The starting design is a nanobody (VHH) modelled against the hydrogenase maturation factor HypA from Helicobacter. Its CDR3 loop runs along a strand of the target, while CDR2 rests against a neighbouring helix. All structures and binding effects described here are computed, and none has been measured in the laboratory.

Target sequence: MHEYSIVASLIQMCESHAKEHNAASIAKVCIAVGERSGVDSALVKSAFETFRLDSPLCQNTILEIQSQSVELECRDCGHYFQAQNLTYSTCPQCQSHNVIIAKGKELHLLSLELDIQS

Starting binder sequence: EVQLVESGGGVVQPGGSLRLSCAASGFTLSSYVMYWYRQAAGIERELIASIISNGITYYVDSVKGRFTISRDNSENTMYLQMNSLRAEDTGLYYCARGYEGGRILLSLYGKDLPYWGQGTLVTVSS

Modelled complex:
Amino acid sequence: MHEYSIVASLIQMCESHAKEHNAASIAKVCIAVGERSGVDSALVKSAFETFRLDSPLCQNTILEIQSQSVELECRDCGHYFQAQNLTYSTCPQCQSHNVIIAKGKELHLLSLELDIQS
Amino acid sequence: EVQLVESGGGVVQPGGSLRLSCAASGFTLSSYVMYWYRQAAGIERELIASIISNGITYYVDSVKGRFTISRDNSENTMYLQMNSLRAEDTGLYYCARGYEGGRILLSLYGKDLPYWGQGTLVTVSS
């Protein structure tokens, strides 16, 4: 399942960062999931709850998921803007229809909270 | 009032060295996780180095072996010694304060950190 592969990769990346800091454990993982990423946040959360049990660093880790809104870029004038509706987007600056999705199509790591032995 | 003031930026040739300073006031610097970030033109601000309260340091791969973070607790000041500078090291360098105690917030883009300096400009050009 696509979400299972994503979660496996996420945990590996978090473990790499934790090892670099000689962390005792990972307390929280915060990720952004784009509205148009094709990623089901509920499945990501469910997969994380399963896979974290295989990681000594993630035994008690809380996953926080933030939604990332769609942002558009005009390919003609370079203007960035948010869509006010979902169907027909015209650049508000130059009236072009040559508009692409610039943000909100992916999942990425934002931050980790690491427990360092005090 | 919590304040962070960076200094030490300037123009340097490739292969040169600079030492940046981050003077802290309003808190004890050594009790907190402290960070260096940089922002090149047209790029998001990126974490480059950190030091936690017990002195353990972290560096991203692009600066590892060339940059050294340190602190002087009597001066309440953190430093970034930058050696073997390259053109891609050009940018604004910021210091930032993290959490007190044994929990580090590793914020890849710094958006979660509330306390920042004003930045100091480093330009590496021939």

Residues are numbered sequentially along each chain, without an antibody numbering scheme. Binder G102, I104, L106 and L108 form backbone hydrogen bonds with target I116, L114, L112 and L110, respectively, much as adjacent strands pair in a sheet. Binder R103 makes salt bridges to target E113 and D115, and binder D112 hydrogen-bonds to target S111. At the helix, binder L106 lies against target H17 and H21, and binder Y58 against target E20 and H21. Each round alters the working design, meaning the best binder so far.

Round 1 makes the CDR3 change L108I, which is predicted to render the binder more potent than the starting design. The backbone hydrogen bond to target L110 persists, while side-chain packing moves from target L109 to L110. Binder Y58 also loses contact with target E20. Isoleucine branches close to the backbone and favors extended conformations, which may suit this strand pairing. L108I is carried forward.

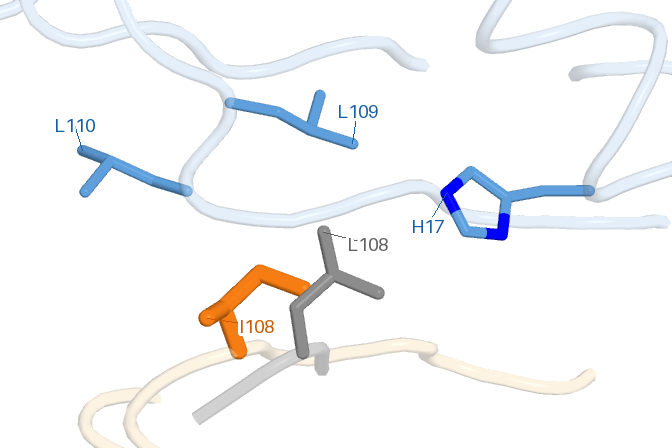
L108I beside target H17, L109 and L110, with the old side chain gray, the new one orange and target residues blue. Only one of the repeated predictions is pictured each time, with dashes for its possible hydrogen bonds; the description keeps to bonds found in a majority of the models.

In round 2, the variant with I52Y in CDR2 and R103S in CDR3 shows a large predicted affinity loss. Binder I52 only grazes target I116 in the working design, whereas R103 pairs with target E113 and D115. The variant cannot be placed reliably on the target. Serine cannot form those salt bridges and tyrosine adds bulk, but their effects are not separated, and neither change is kept.

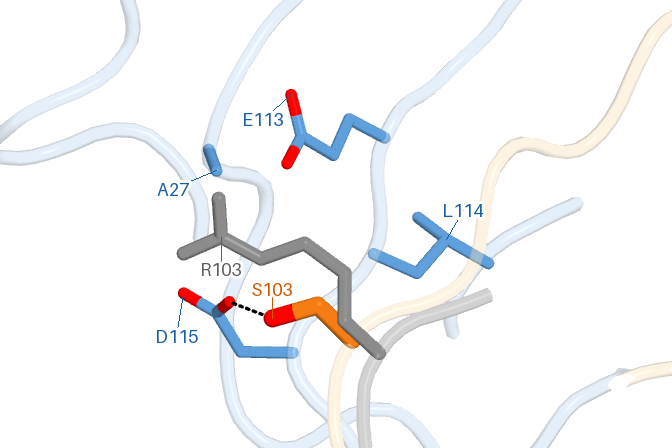
R103S with target A27, E113, L114 and D115.

Round 3 tests R103L alone, and the computed reading is a probable large loss in affinity. Leucine offers a hydrocarbon surface but no positive charge for target E113 and D115, and no dependable binding position emerges. This suggests that the acidic patch needs a charged partner. The working design retains R103.

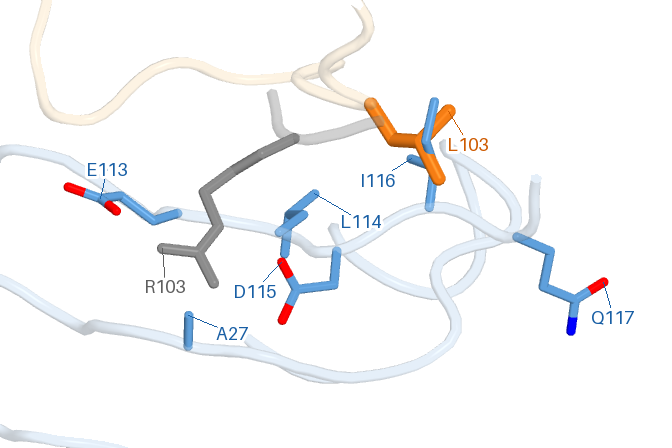
R103L laid onto the earlier design's pose, with target A27, E113, L114, D115, I116 and Q117.

Round 4 introduces L106N in CDR3, which is expected to make binding much weaker. The leucine sits against target H17, H21 and L112, spanning helix and strand, while the asparagine variant has no well-defined placement. Asparagine could in principle keep the backbone bond to target L112, so the likelier problem is a polar amide in a site suited to nonpolar packing. The change is dropped.

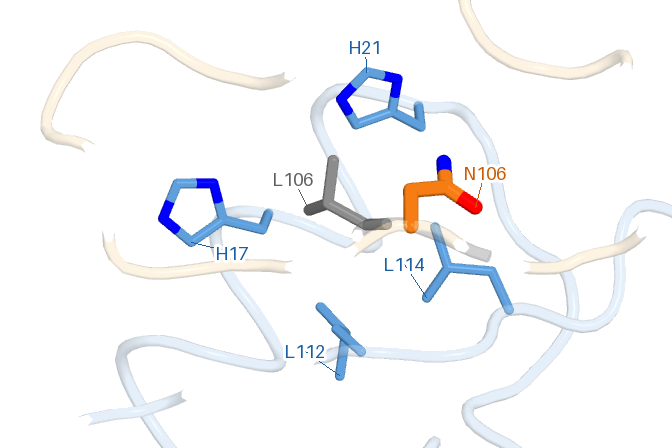
L106N among target H17, H21, L112 and L114.

In round 5, variant R103H gives a large predicted drop in affinity. Histidine is shorter than arginine and mostly uncharged at neutral pH, so it is unlikely to replace the salt bridges to target E113 and D115. The modelled complex is too uncertain to show what it does instead, and R103 stays.

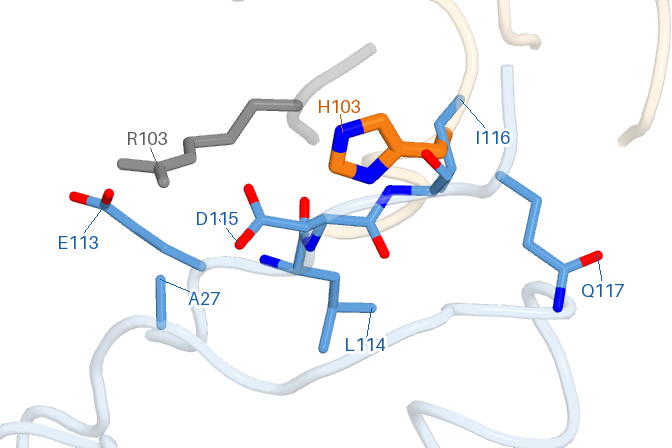
R103H superimposed on the earlier design's pose, with target A27, E113, L114, D115, I116 and Q117.

Round 6 combines Y99R and L106I in CDR3, and the prediction points to a large gain in affinity. Binder Y99 hydrogen-bonds to and lies against target E113, and R99 replaces this with a salt bridge. Binder R103 gives up its own bridge to E113 but keeps the one to target D115. At binder position 106, isoleucine preserves the backbone bond to target L112 and the contact with H21, while its other packing shifts from target H17 and L112 to L114.

CDR2 also engages the helix more fully: binder S50 hydrogen-bonds to target H21, binder I56 settles against the same histidine, and binder Y58 reaches target H17. Better charge pairing and a better nonpolar fit may both contribute, but neither change is tested alone. Both join L108I in the working design.

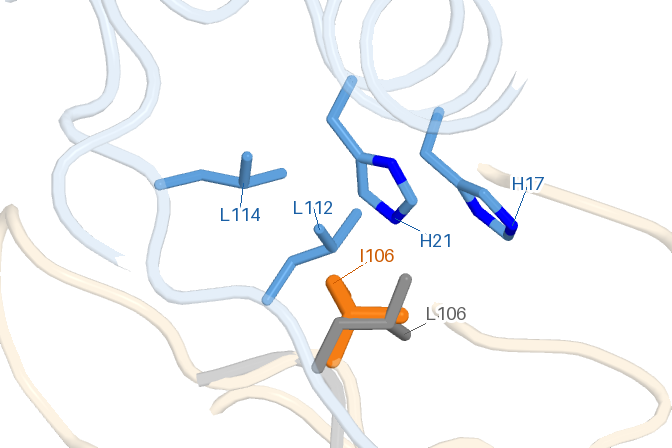
L106I among target H17, H21, L112 and L114.

Round 7 pairs I106G with I108D, which is predicted to leave the binder far less potent than the new working design. Binder I106 contacts target H21 and L114, and binder I108 now covers target L109 and L110. Glycine removes a side chain and loosens the backbone, while aspartate brings charge to a nonpolar surface. Either could explain why the variant finds no reliable position, and both are discarded.

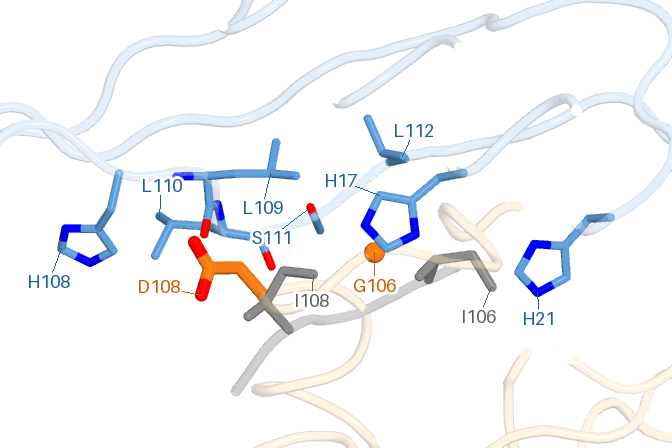
I106G and I108D laid onto the earlier design's pose, with target H17, H21 and H108 through L112.

In round 8, the CDR3 variant G102Y with L105N shows a large predicted affinity loss. Binder G102 makes a backbone hydrogen bond to target I116, whereas tyrosine loses that bond and only brushes target L114 and I116. Binder L105 has marginal contact with target S111, L112 and E113, and asparagine rests more firmly on E113. Binder D112 gains a hydrogen bond to target S111, but binder S50 and I56 let go of target H21, and binder I52 of target I116. Glycine may permit a backbone shape that tyrosine resists, although the changes cannot be judged separately. Neither is kept.

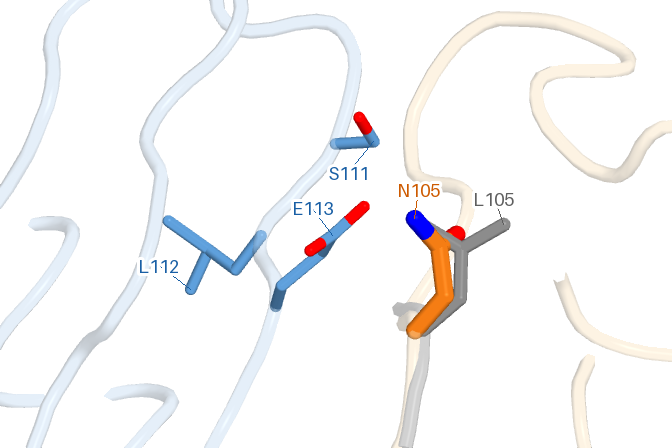
L105N beside target S111, L112 and E113.

Round 9 tests R103I, for which the computed result is probably a large loss in affinity. In the working design, the arginine lies across target A27 and E113 and forms a salt bridge with D115. The variant's binding position is unresolved. As with leucine and histidine, the likely cause is the loss of a long, positively charged side chain, and the change is set aside.

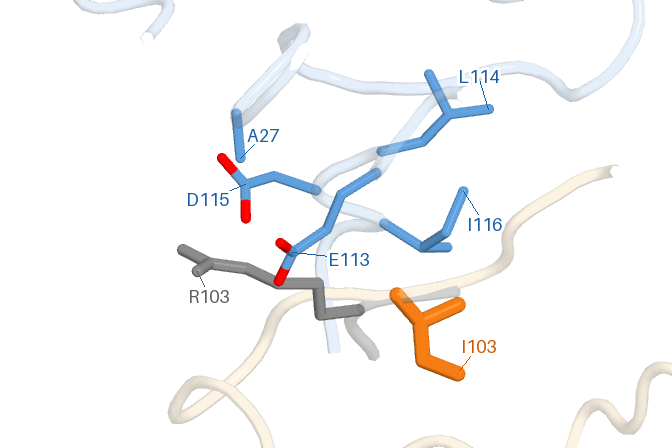
R103I with target A27, E113, L114, D115 and I116.

Round 10 makes D112M in CDR3, which is expected to weaken binding greatly. Binder D112 now only skims target S111, and methionine makes fuller contact with it. Binder R99 and I108 add packing against target E113 and H17, respectively. However, the salt bridge from binder framework residue E44 to target K103 disappears, as do the contacts of binder S50 with target H21 and binder I52 with target I116. The added packing apparently fails to offset these losses, though the local contacts do not explain why they occur. D112 is retained.

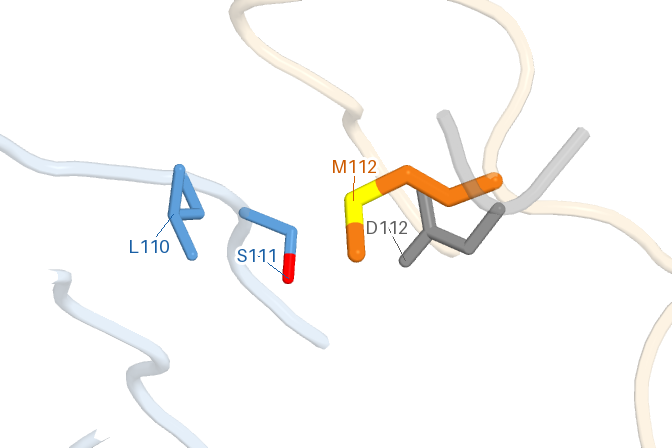
D112M beside target L110 and S111.

In round 11, the CDR3 variant I106T with Y109S gives a steep predicted fall in affinity. Threonine keeps the branching of isoleucine but presents a hydroxyl where the binder meets target H21 and L114. Serine removes the aromatic ring that lies against target H108 and L110. No trustworthy complex results. Reduced nonpolar packing at either position could be responsible, and neither change is adopted.

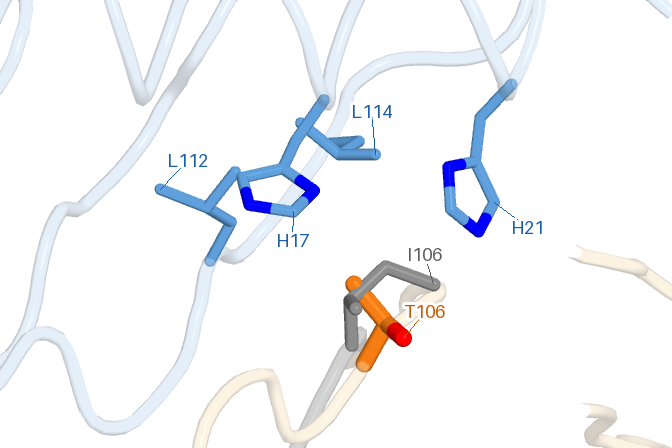
I106T among target H17, H21, L112 and L114.

Round 12 tests I104M in CDR3, and the prediction indicates a large loss in affinity. Methionine keeps the backbone bond to target L114 and the contacts with target H21 and I116, but no longer packs against L114. Binder R103 regains a salt bridge to target E113. A flexible, unbranched side chain may fit the strand less well, although such modest contact differences do not fully explain the size of the loss. I104 stays.

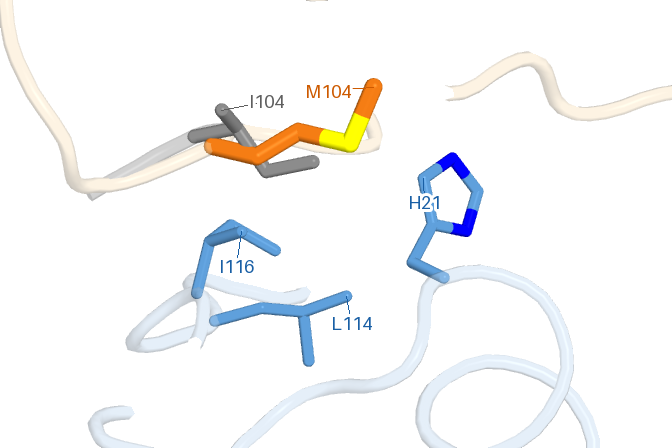
I104M with target H21, L114 and I116.

Round 13 introduces R99I, which is predicted to render the binder less potent. The salt bridge to target E113 is lost, and isoleucine makes no persistent contact with the target. Binder R103 switches from packing against target E113 to forming a salt bridge with it and also touches target L114, while binder I106 adds packing on target L112. Target I116 loses its contact with binder I52 and its backbone bond to binder G102. Partial compensation by R103 may be why the loss is not larger. The working design keeps R99.

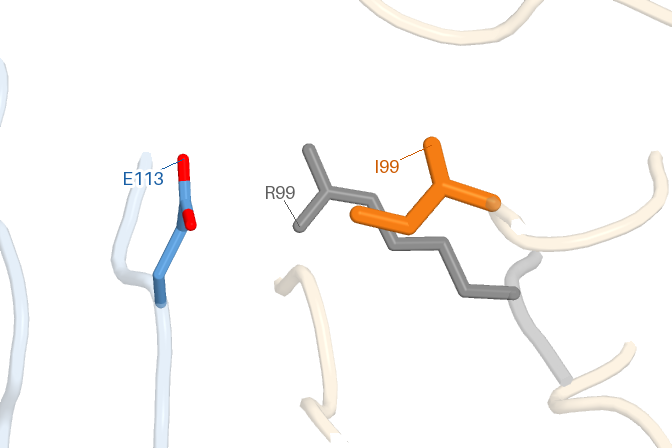
R99I beside target E113.

In round 14, the CDR2 variant Y58R shows a large predicted affinity loss. The tyrosine lies across target H17, E20 and H21, and with arginine the binder has no dependable placement. Although arginine might in principle pair with target E20, this helical surface appears to prefer a broad aromatic ring. The change is dropped.

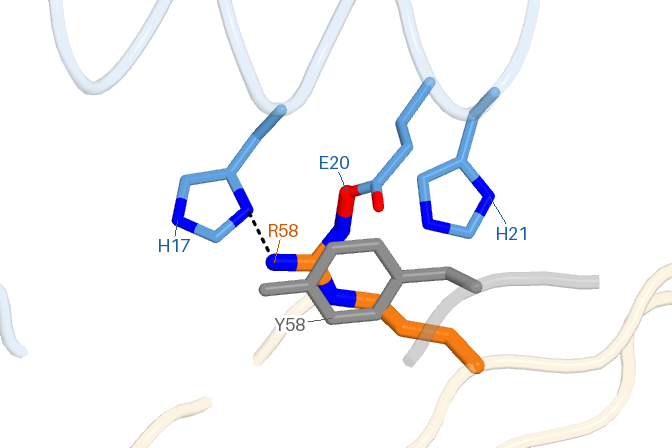
Y58R with target H17, E20 and H21.

Round 15 combines Y58R with R103N, and the computed reading is again a probable large loss in affinity. The pair removes the ring on the target helix and the salt bridge to target D115, leaving the binding position uncertain. Because Y58R alone produces a large predicted loss, this round says little about asparagine itself. Neither change is carried forward.

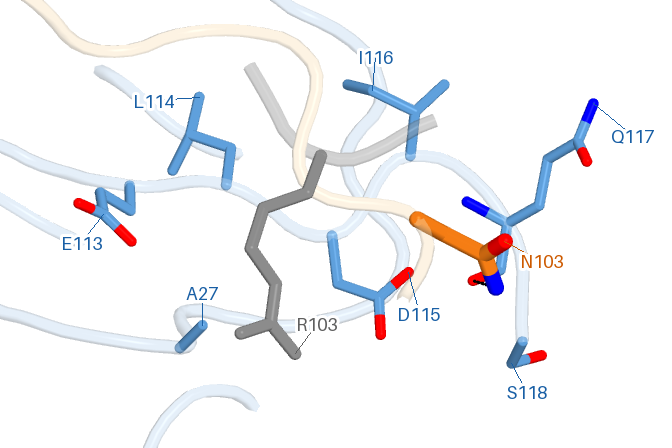
R103N with target A27 and E113 through S118.

Round 16 tests I108D alone, which is expected to make the binder far less potent. The isoleucine covers target L109 and L110 and bonds to the L110 backbone, whereas the variant cannot be positioned with any certainty. Aspartate is costly to bury against leucines and is a poor strand former, either of which may account for the result. The change is thus damaging even without I106G, and it is not kept.

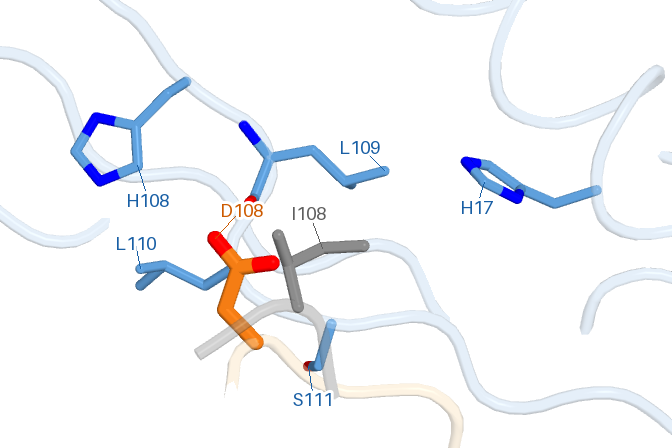
I108D with target H17, H108, L109, L110 and S111.

The best design overall is that of round 6, carrying Y99R, L106I and L108I. Its predicted binding is far better than that of the starting design, and its modelled interface is moderately certain.

Final binder sequence: EVQLVESGGGVVQPGGSLRLSCAASGFTLSSYVMYWYRQAAGIERELIASIISNGITYYVDSVKGRFTISRDNSENTMYLQMNSLRAEDTGLYYCARGREGGRILISIYGKDLPYWGQGTLVTVSS

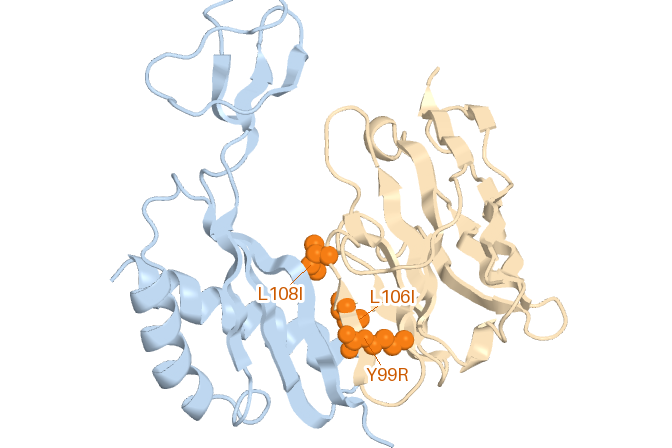
The whole final complex, with the target pale blue, the binder pale orange and side chains that differ from the start as orange spheres.

Against this target, the predictions favor a CDR3 that pairs its backbone with the strand from target L110 to I116 and presents branched nonpolar side chains along it. Isoleucine is preferred to methionine at binder position 104 and to leucine at 108. It also serves at 106, although its gain there is seen only together with Y99R. Arginines at binder positions 99 and 103 match target E113 and D115, and aromatic binder Y58 covers the helix, supported by S50 and I56. The model also places binder Y109 against target H108 and L110, and links binder framework residues E44 and K64 to target K103 and E20, respectively, but none of these is tested alone.

The predictions disfavor removing either arginine, putting polar or charged side chains at binder position 106 or 108, and the changes Y58R and D112M. On the weaker evidence of paired changes, they also favor keeping binder G102 and Y109. A new local contact appears to be of little value when it comes at the expense of the strand pairing or the hold of CDR2 on the helix.